The target was a STAS domain-containing protein from Streptosporangiales, possibly a single domain of it.

Target sequence: MYDRRPPRSRMTFETDDRARVTLVSHPFGLRITGEIDRGNRHLLAGALTWALLAGSHDIRLDLSGLTFIDVAGMRLIVTAAARLSSDREVILDPISPAVRRVLSLTGWDQAPGLRVCS

Starting nanobody (VHH), numbered sequentially along the chain: QVQLVESGGGLVQAGGSLRLSCAASGRTSSIKTMAWFRQAPGKEREFVAAVLGRPIRPYADSVKGRFTISRDNAKNTVFLQMNSLKPEDTAVYYCAAGNKVGWPDDPDNYPYWGQGTQVTVSS

This is the structural model for those sequences.
């Protein structure tokens, strides 16, 4: 019996002119592209909340297309990772230079429940 | 126990607009998500749009940019504003509601369904 949840190619959450957040089913998680700042961080927060509640697997974030994120935006990701049960992680894979810069400045690459892949 | 009643369907020319409404009654305090699905003759029911308790409003790719879902903050009514309508949008539109967070396009996440309202888009 091959009755698995069928792959969902993509679904888009709300976006604005500067960012797009996409649901990804395989692997379970989100793809985030563009720029995240004070004006649209609520979209990222909503998507992370959905991922926390909707699945039981690790949450993989494809951040390769994320060209800007501020410290407050990165804090949303770190906070989501800290809220997971001990058998789940938030996995940043791949990351962009903007994400690497913020992780270097904050030291959050070692945060609980977070795993960073390059 | 929740009852959902759709309204606002009808006949419209291509390029036109319609606004669908869905009123929920009964034990509505448990509703976490509300969604619109549609079914054209001879086709499977397909996801259109949902409101997931927060500012999260996923849309099917076929309607992105043309349709807007919204929910009254009193939580009893959801709307679907449909602009730039095309003949392929012709379908029965169903309102659905669920009490748990899950994949918005999975019908199994929605225990409550309306009877549907017909939307017909003429060329």
């Amino acid at each position: 019996m091959y009755d698995r949840r069928p792959p969902r190619s993509r679904m888009t959450f709300e976006t604005d002119d500067r960012a797009r957040v996409t649901l990804v089913s395989h692997p379970f998680g989100l793809r985030i592209t563009g720029e995240i700042d004070r004006g649209n961080r609520h979209l990222l927060a909503g998507a992370l909340t959905w991922a926390l509640l909707a699945g039981s697997h690790d949450i993989r974030l494809d951040l390769s297309g994320l060209t800007f994120i501020d410290v407050a935006g990165m804090r949303l990701i770190v906070t989501a990772a800290a809220r997971l049960s001990s058998d789940r992680e938030v996995i940043l894979d791949p990351i962009s230079p903007a994400v690497r810069r913020v992780l270097s400045l904050t030291g959050w690459d070692q945060a609980p429940g977070l795993r960073v892949c390059s | 126990q929740v009852q959902l009643v759709e309204s606002g369907g009808g006949l419209v020319q291509a390029g036109g607009s319609l606004r669908l409404s869905c009123a929920a009654s009964g034990r509505t305090s448990s509703i976490k998500t509300m969604a619109w699905f549609r079914q054209a003759p001879g086709k499977e029911r397909e996801f259109v749009a949902a409101v997931l308790g927060r500012p999260i409003r996923p849309y099917a790719d076929s309607v992105k940019g043309r349709f807007t879902i919204s929910r009254d903050n009193a939580k009893n009514t959801v709307f679907l504003q449909m602009n730039s309508l095309k003949p392929e949008d012709t379908a029965v539109y169903y309102c659905a509601a669920g009490n748990k967070v899950g994949w918005p396009d999975d019908p199994d996440n929605y225990p409550y369904w309306g009877q549907g309202t017909q939307v017909t888009v003429s060329s």

All structures and binding outcomes here were computed, and none was tested by experiment.

The first mutant, I56S/V101A, underperformed the starting design in silico. I56 in CDR2 had rested against target F13 and G46, and V101 in CDR3 against W50, L53 and A54 of a target helix. The mutant could not be placed reliably on the target, so its contacts were unknown. Both mutations removed nonpolar surface, which may have loosened the fit. The starting design remained the running best.

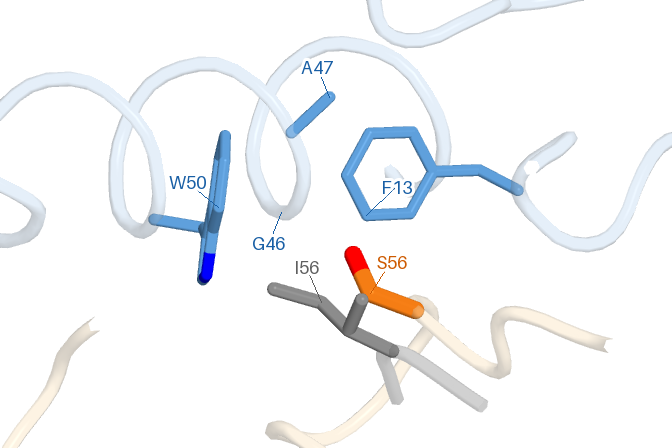
I56S near target F13, G46 and W50, with the old side chain in gray, the new one in orange and target residues in blue. In every panel, a dashed line is a polar contact in that particular model; the text goes by what most predictions agree on, which may be fewer bonds.

I56R/D105E was a poorer predicted binder than the running best. Arginine put a long, charged side chain where I56 had met target F13 and G46. In CDR3, D105 had touched target M11 and formed a salt bridge with target R8; glutamate kept the charge but lengthened its reach. No dependable complex emerged to show which change mattered.

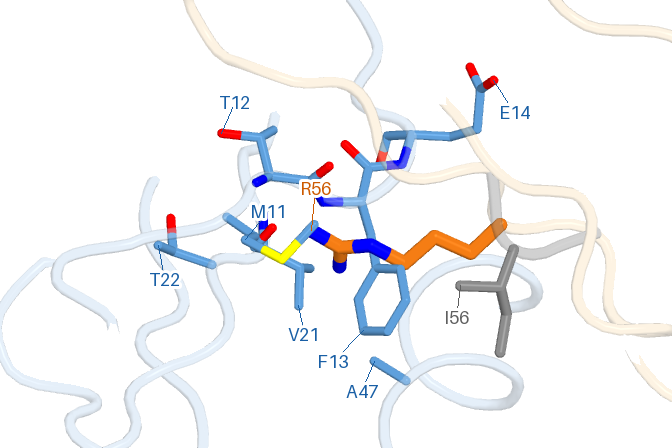
I56R laid onto the earlier design's pose, near target M11, F13 and E14.

P55I/R57Y, both in CDR2, also underperformed in silico, and its binding mode was uncertain. P55 had only grazed target H42, while R57 had lightly touched target F13 and E14. Such faint contacts did not explain the loss, although replacing a proline can alter a loop's shape.

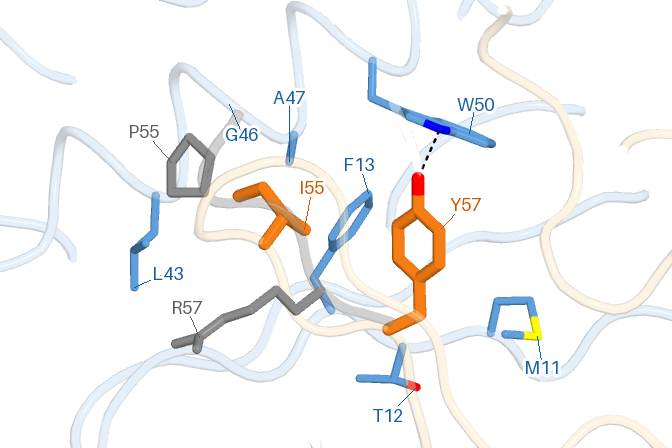
P55I/R57Y near target F13, L43 and W50.

The CDR3 mutant W103A/D105Q fell below the running best in silico. W103 had spread across target R8, L23, S25, F28 and W50, and alanine removed its whole ring system. Glutamine removed the charge with which D105 had paired with target R8. Either could have contributed, but the modelled complex was too uncertain to tell.

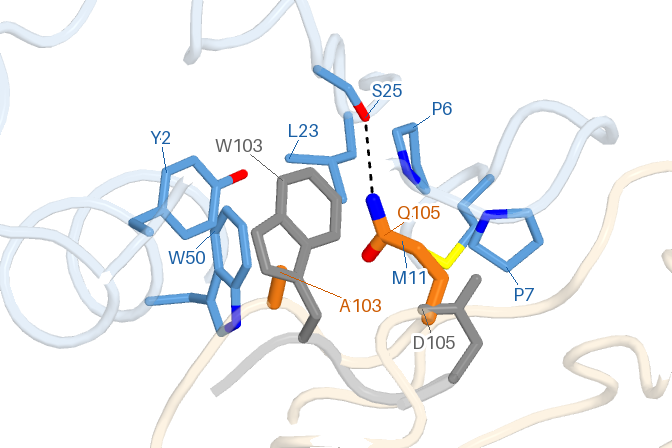
W103A/D105Q near target M11, L23, S25 and W50.

With L52K/I56T, the nanobody was again a poorer predicted binder and had no well-defined position on the target. L52 in CDR2 had brushed target F13 and W50, close to where I56 met target F13 and G46. A charge and a hydroxyl group plausibly suited this nonpolar patch less well, since polar groups are costly to bury without partners.

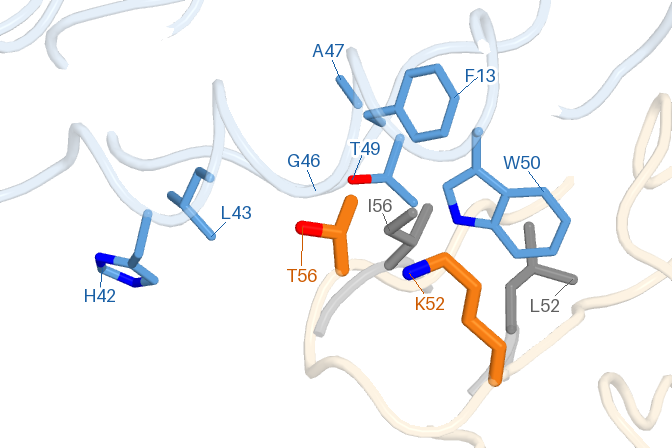
L52K/I56T near target F13, G46 and W50.

V101I/P104W underperformed the running best in silico. V101 had fitted against target W50, L53 and A54, and P104, also in CDR3, against the target strand residues M11 and L23. Both replacements were hydrophobic but larger, and tryptophan lacked proline's restraint on the backbone. The pose was unreliable, leaving crowding or a reshaped loop as possible causes.

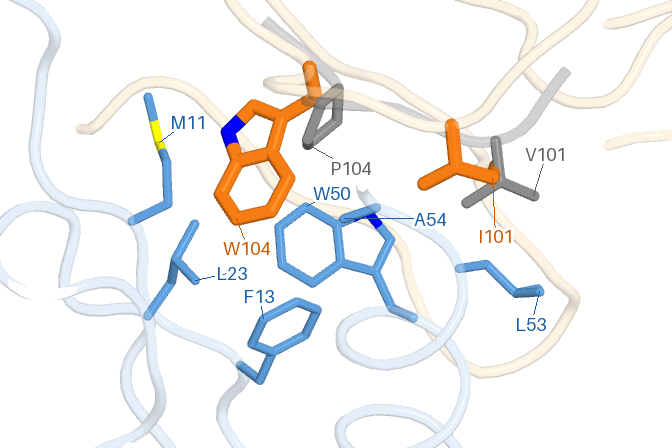
V101I/P104W near target M11, L23, W50 and L53.

Next came I56Y/W103D, a poorer predicted binder. Tyrosine brought a bulky ring to the spot where I56 had lain against target F13 and G46. Aspartate placed a charge where W103 had covered target L23, F28 and W50, among others. Either might have been a mismatch, though no trustworthy structure showed how.

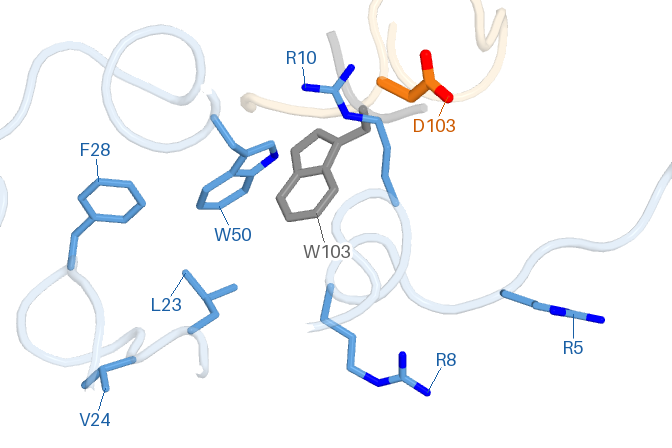
W103D near target R8, L23, F28 and W50.

L52M/Y59T, in CDR2, performed about as well as the running best in silico and was not carried forward. L52 had only skimmed target F13 and W50, whereas M52 settled against W50, as did the binder's I56. Position 59 stayed peripheral, trading light contact with target T12 and E14 for light contact with M11 and T12. Methionine seemed compatible with the tryptophan's nonpolar surface, but the pair brought no net gain.

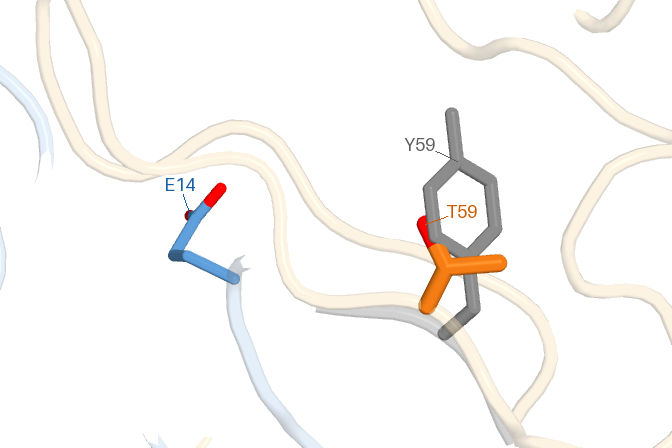
Y59T near target E14.

P55R/N99V outperformed the running best in silico and replaced it. R55 grazed target H42 just as proline had, and position 99 in CDR3 made no lasting target contact before or after. The differences lay elsewhere: binder T33, L52 and I56 now pressed against target W50, while binder W103 drew away from it. Binder D105 stopped nestling against target R8 but kept their salt bridge. The mutations may have acted indirectly, by changing how the loops sat around W50.

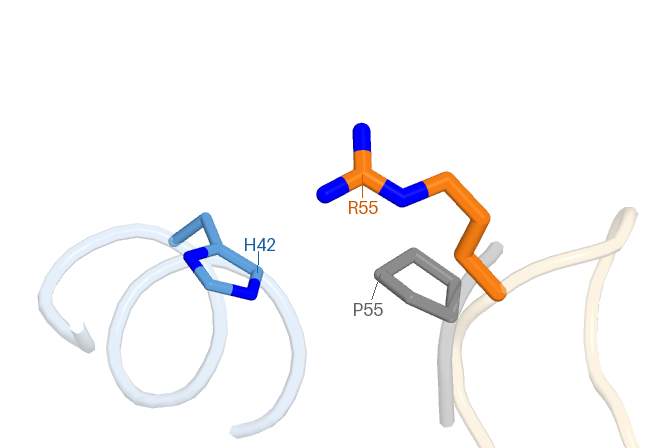
P55R near target H42.

Built on that design, T33V/W103T was a better predicted binder and became the running best. In CDR1, V33 kept the contact T33 had made with target W50, with a methyl in place of the hydroxyl, a plausible match for an aromatic ring. W103 had by then been resting on target L23 and F28, whereas T103 only brushed target M11, F28 and A54. The large ring was thus dispensable in this setting, although neither mutation could be credited alone.

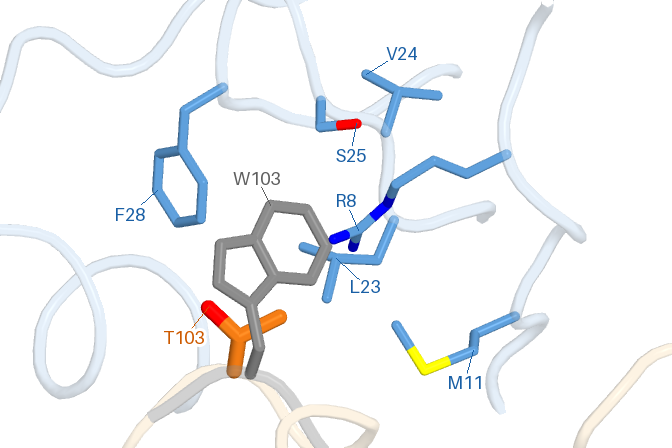
W103T near target M11, L23 and F28.

P104K/D105E underperformed the new running best by a wide margin in silico. P104 had been tucked against target M11, L23 and W50, an unlikely home for a charged, flexible lysine. D105 had touched target M11 and paired with target R8, an arrangement that the longer glutamate may have disturbed. The mutant's own contacts could not be established.

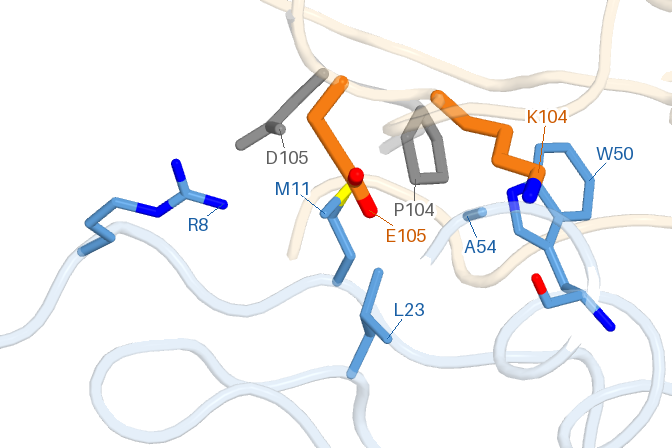
P104K/D105E laid onto the earlier design's pose, near target R8, M11, L23 and W50.

L52E/P104S was a much poorer predicted binder, with no credible placement on the target. L52 and P104 had both leaned on target W50, and P104 also on target M11 and L23. The mutations brought a charge and a hydroxyl into this hydrophobic cluster. Serine, like tryptophan and lysine before it, also gave up the proline ring, which may have held CDR3 in shape.

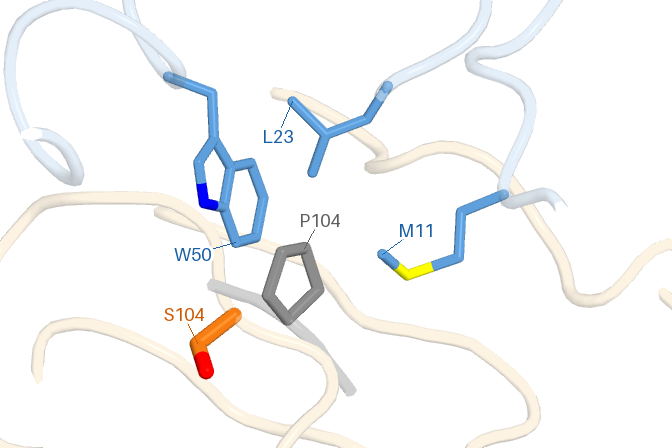
P104S laid onto the earlier design's pose, near target M11, L23 and W50.

For R57Q/V101A, the outcome in silico was far below the running best. R57 had by now formed a backbone-to-backbone hydrogen bond and a salt bridge with target E14. Glutamine could in principle keep the former, but not the latter. Alanine shortened the side chain that had met target W50, L53 and A54. Both losses were plausible causes, but the uncertain model confirmed neither.

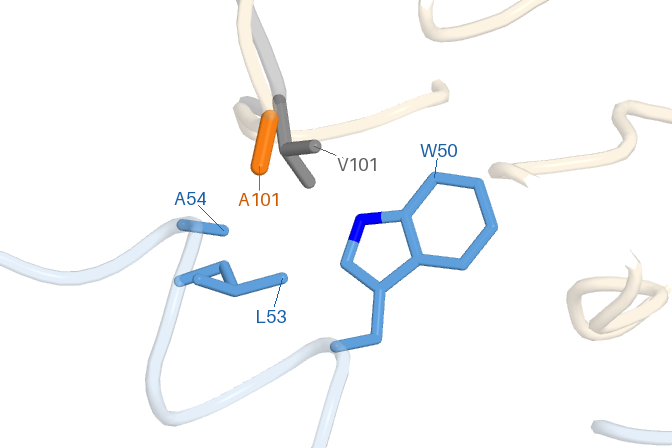
V101A laid onto the earlier design's pose, near target W50, L53 and A54.

V51I/V101T underperformed heavily in silico and yielded no reliable complex. V51 in CDR2 had only just reached target W50, while V101 had lain against target W50, L53 and A54. Threonine has nearly valine's shape but is more polar. Together with the alanine and isoleucine mutants, this suggested that position 101 needed both the right size and a nonpolar surface, though each had carried a second mutation.

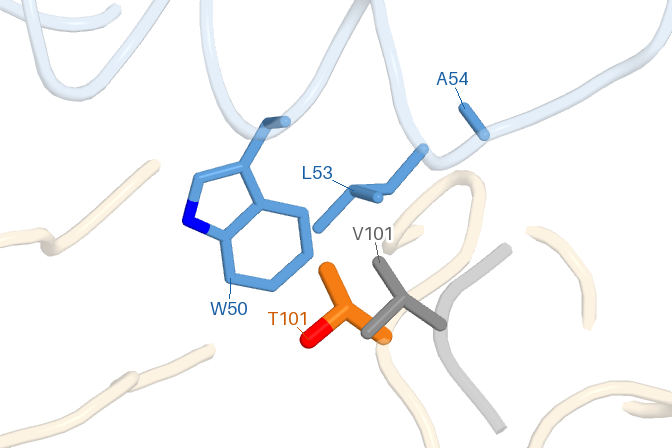
V101T near target W50, L53 and A54.

I56F/D105E proved a far poorer predicted binder. In the running best, I56 sat among target F13, G46, T49 and W50. Phenylalanine was still hydrophobic, but its flat ring may not have fitted there. Glutamate again lengthened the side chain that had met target R8 and M11. With the binding mode unresolved, the two effects could not be separated.

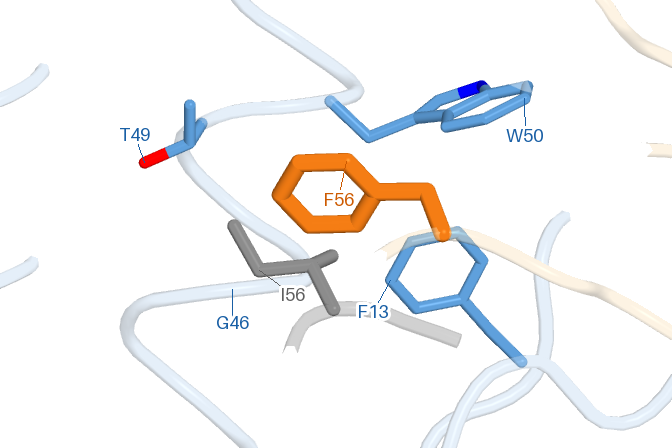
I56F near target F13, G46, T49 and W50.

A50D/I56M likewise fell far short of the running best in silico, and its pose was doubtful. Binder A50 in CDR2 had lightly touched target W50, so aspartate risked burying a charge beside the ring. Methionine replaced the branched I56, which had met target F13, G46, T49 and W50, with a flexible chain. The variety of replacements that had now lost at position 56 hinted that isoleucine's shape mattered.

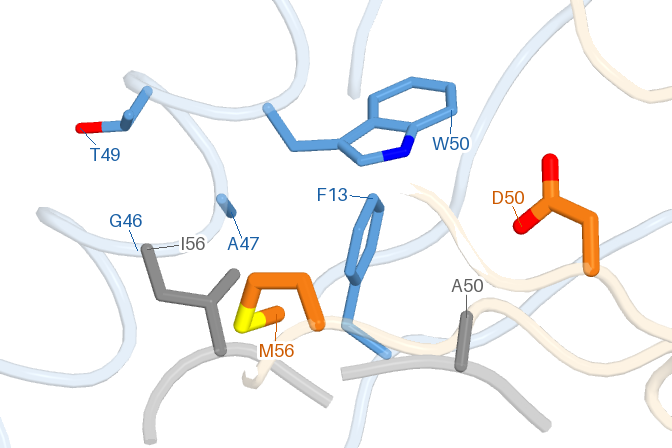
A50D/I56M near target F13, G46, T49 and W50.

P58I/G98A outperformed the running best by a wide margin in silico and took its place. P58 in CDR2 had contacted target F13 and W50; I58 kept both and also reached target M11, T12 and L23. Binder A50 closed onto target W50, and framework D61 gained a hydrogen bond to the backbone of target T12. Isoleucine appeared to fill the hydrophobic space between the target's strands and helix. Position 98 in CDR3 had no persistent target contact either way, but alanine may have helped by stiffening the loop.

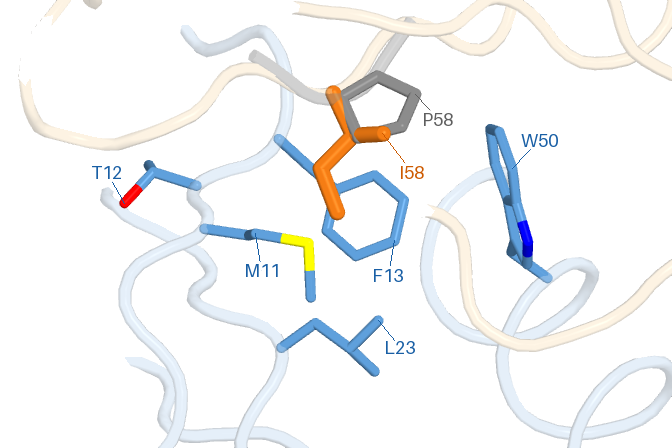
P58I near target M11, T12, F13, L23 and W50.

L52W/Y59T was a poorer predicted binder than that design and was dropped. L52 had contacted target W50, and W52 extended to target T49 and L53 as well. T59 preserved Y59's backbone hydrogen bond with target T12, while binder D61 gained a salt bridge with target R10 and a contact with target M11. The contacts did not explain the decline. Y59T had earlier been part of a neutral pair, which cast some suspicion on the bulky tryptophan, but the background had since changed.

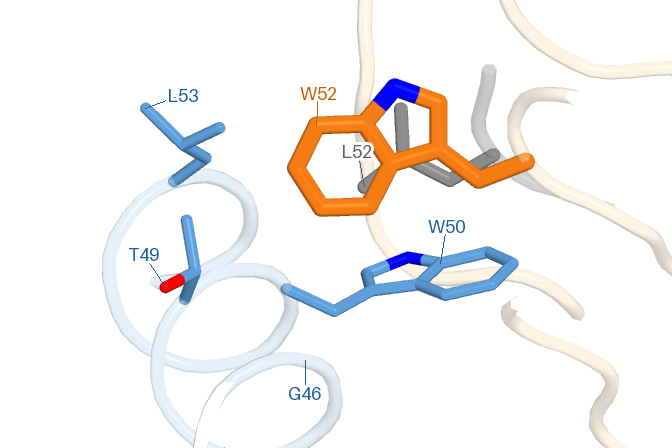
L52W near target G46, T49, W50 and L53.

The overall best design carried T33V/P55R/P58I/G98A/N99V/W103T. It was a far better predicted binder than the starting nanobody, and its interface was modelled with confidence.

Final sequence: QVQLVESGGGLVQAGGSLRLSCAASGRTSSIKVMAWFRQAPGKEREFVAAVLGRRIRIYADSVKGRFTISRDNAKNTVFLQMNSLKPEDTAVYYCAAAVKVGTPDDPDNYPYWGQGTQVTVSS

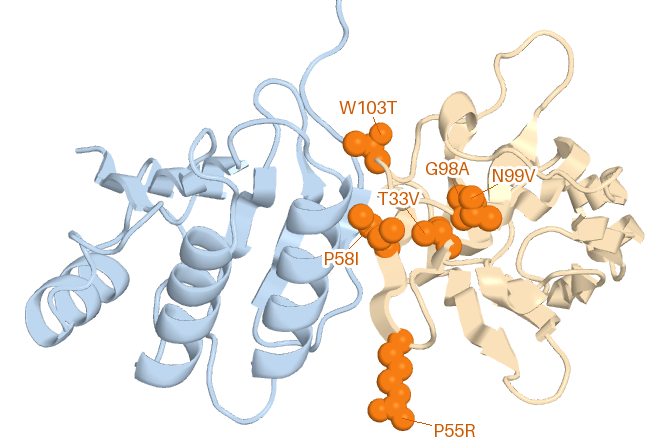
The final complex, with the target in pale blue, the binder in pale orange and the side chains that differ from the start as orange spheres.

On this target, the predictions favored a close hydrophobic fit around helix residue W50 and strand residues M11, F13 and L23. Binder V33, A50, L52, I56, I58, V101 and P104 surrounded W50, and binder G102 hydrogen-bonded to it through its backbone. The preferred side chains were small to medium and nonpolar: isoleucine at 56 against the helix, isoleucine at 58 spanning helix and strands, valine at 101 beside target L53, and proline at 104 over target M11 and L23. Threonine sufficed at 103, next to target F28, while framework F47 and CDR3 D105 flanked target M11.

Along the edge, the favored design made polar contacts. Binder R57 and Y59 formed backbone hydrogen bonds with target E14 and T12, respectively, and R57 added a salt bridge to E14. Framework D61 hydrogen-bonded to target R10 and T12 and paired with target R20, while framework K64 lay against T12.

The predictions argued against charged residues at binder positions 50, 52, 56 and 104, against departures from I56, V101, P104 or D105, and against removing the charge of R57. They also gave no support to adding aromatic bulk merely to gain contacts. Because every mutant carried a pair of changes, these preferences remained inferences rather than isolated effects.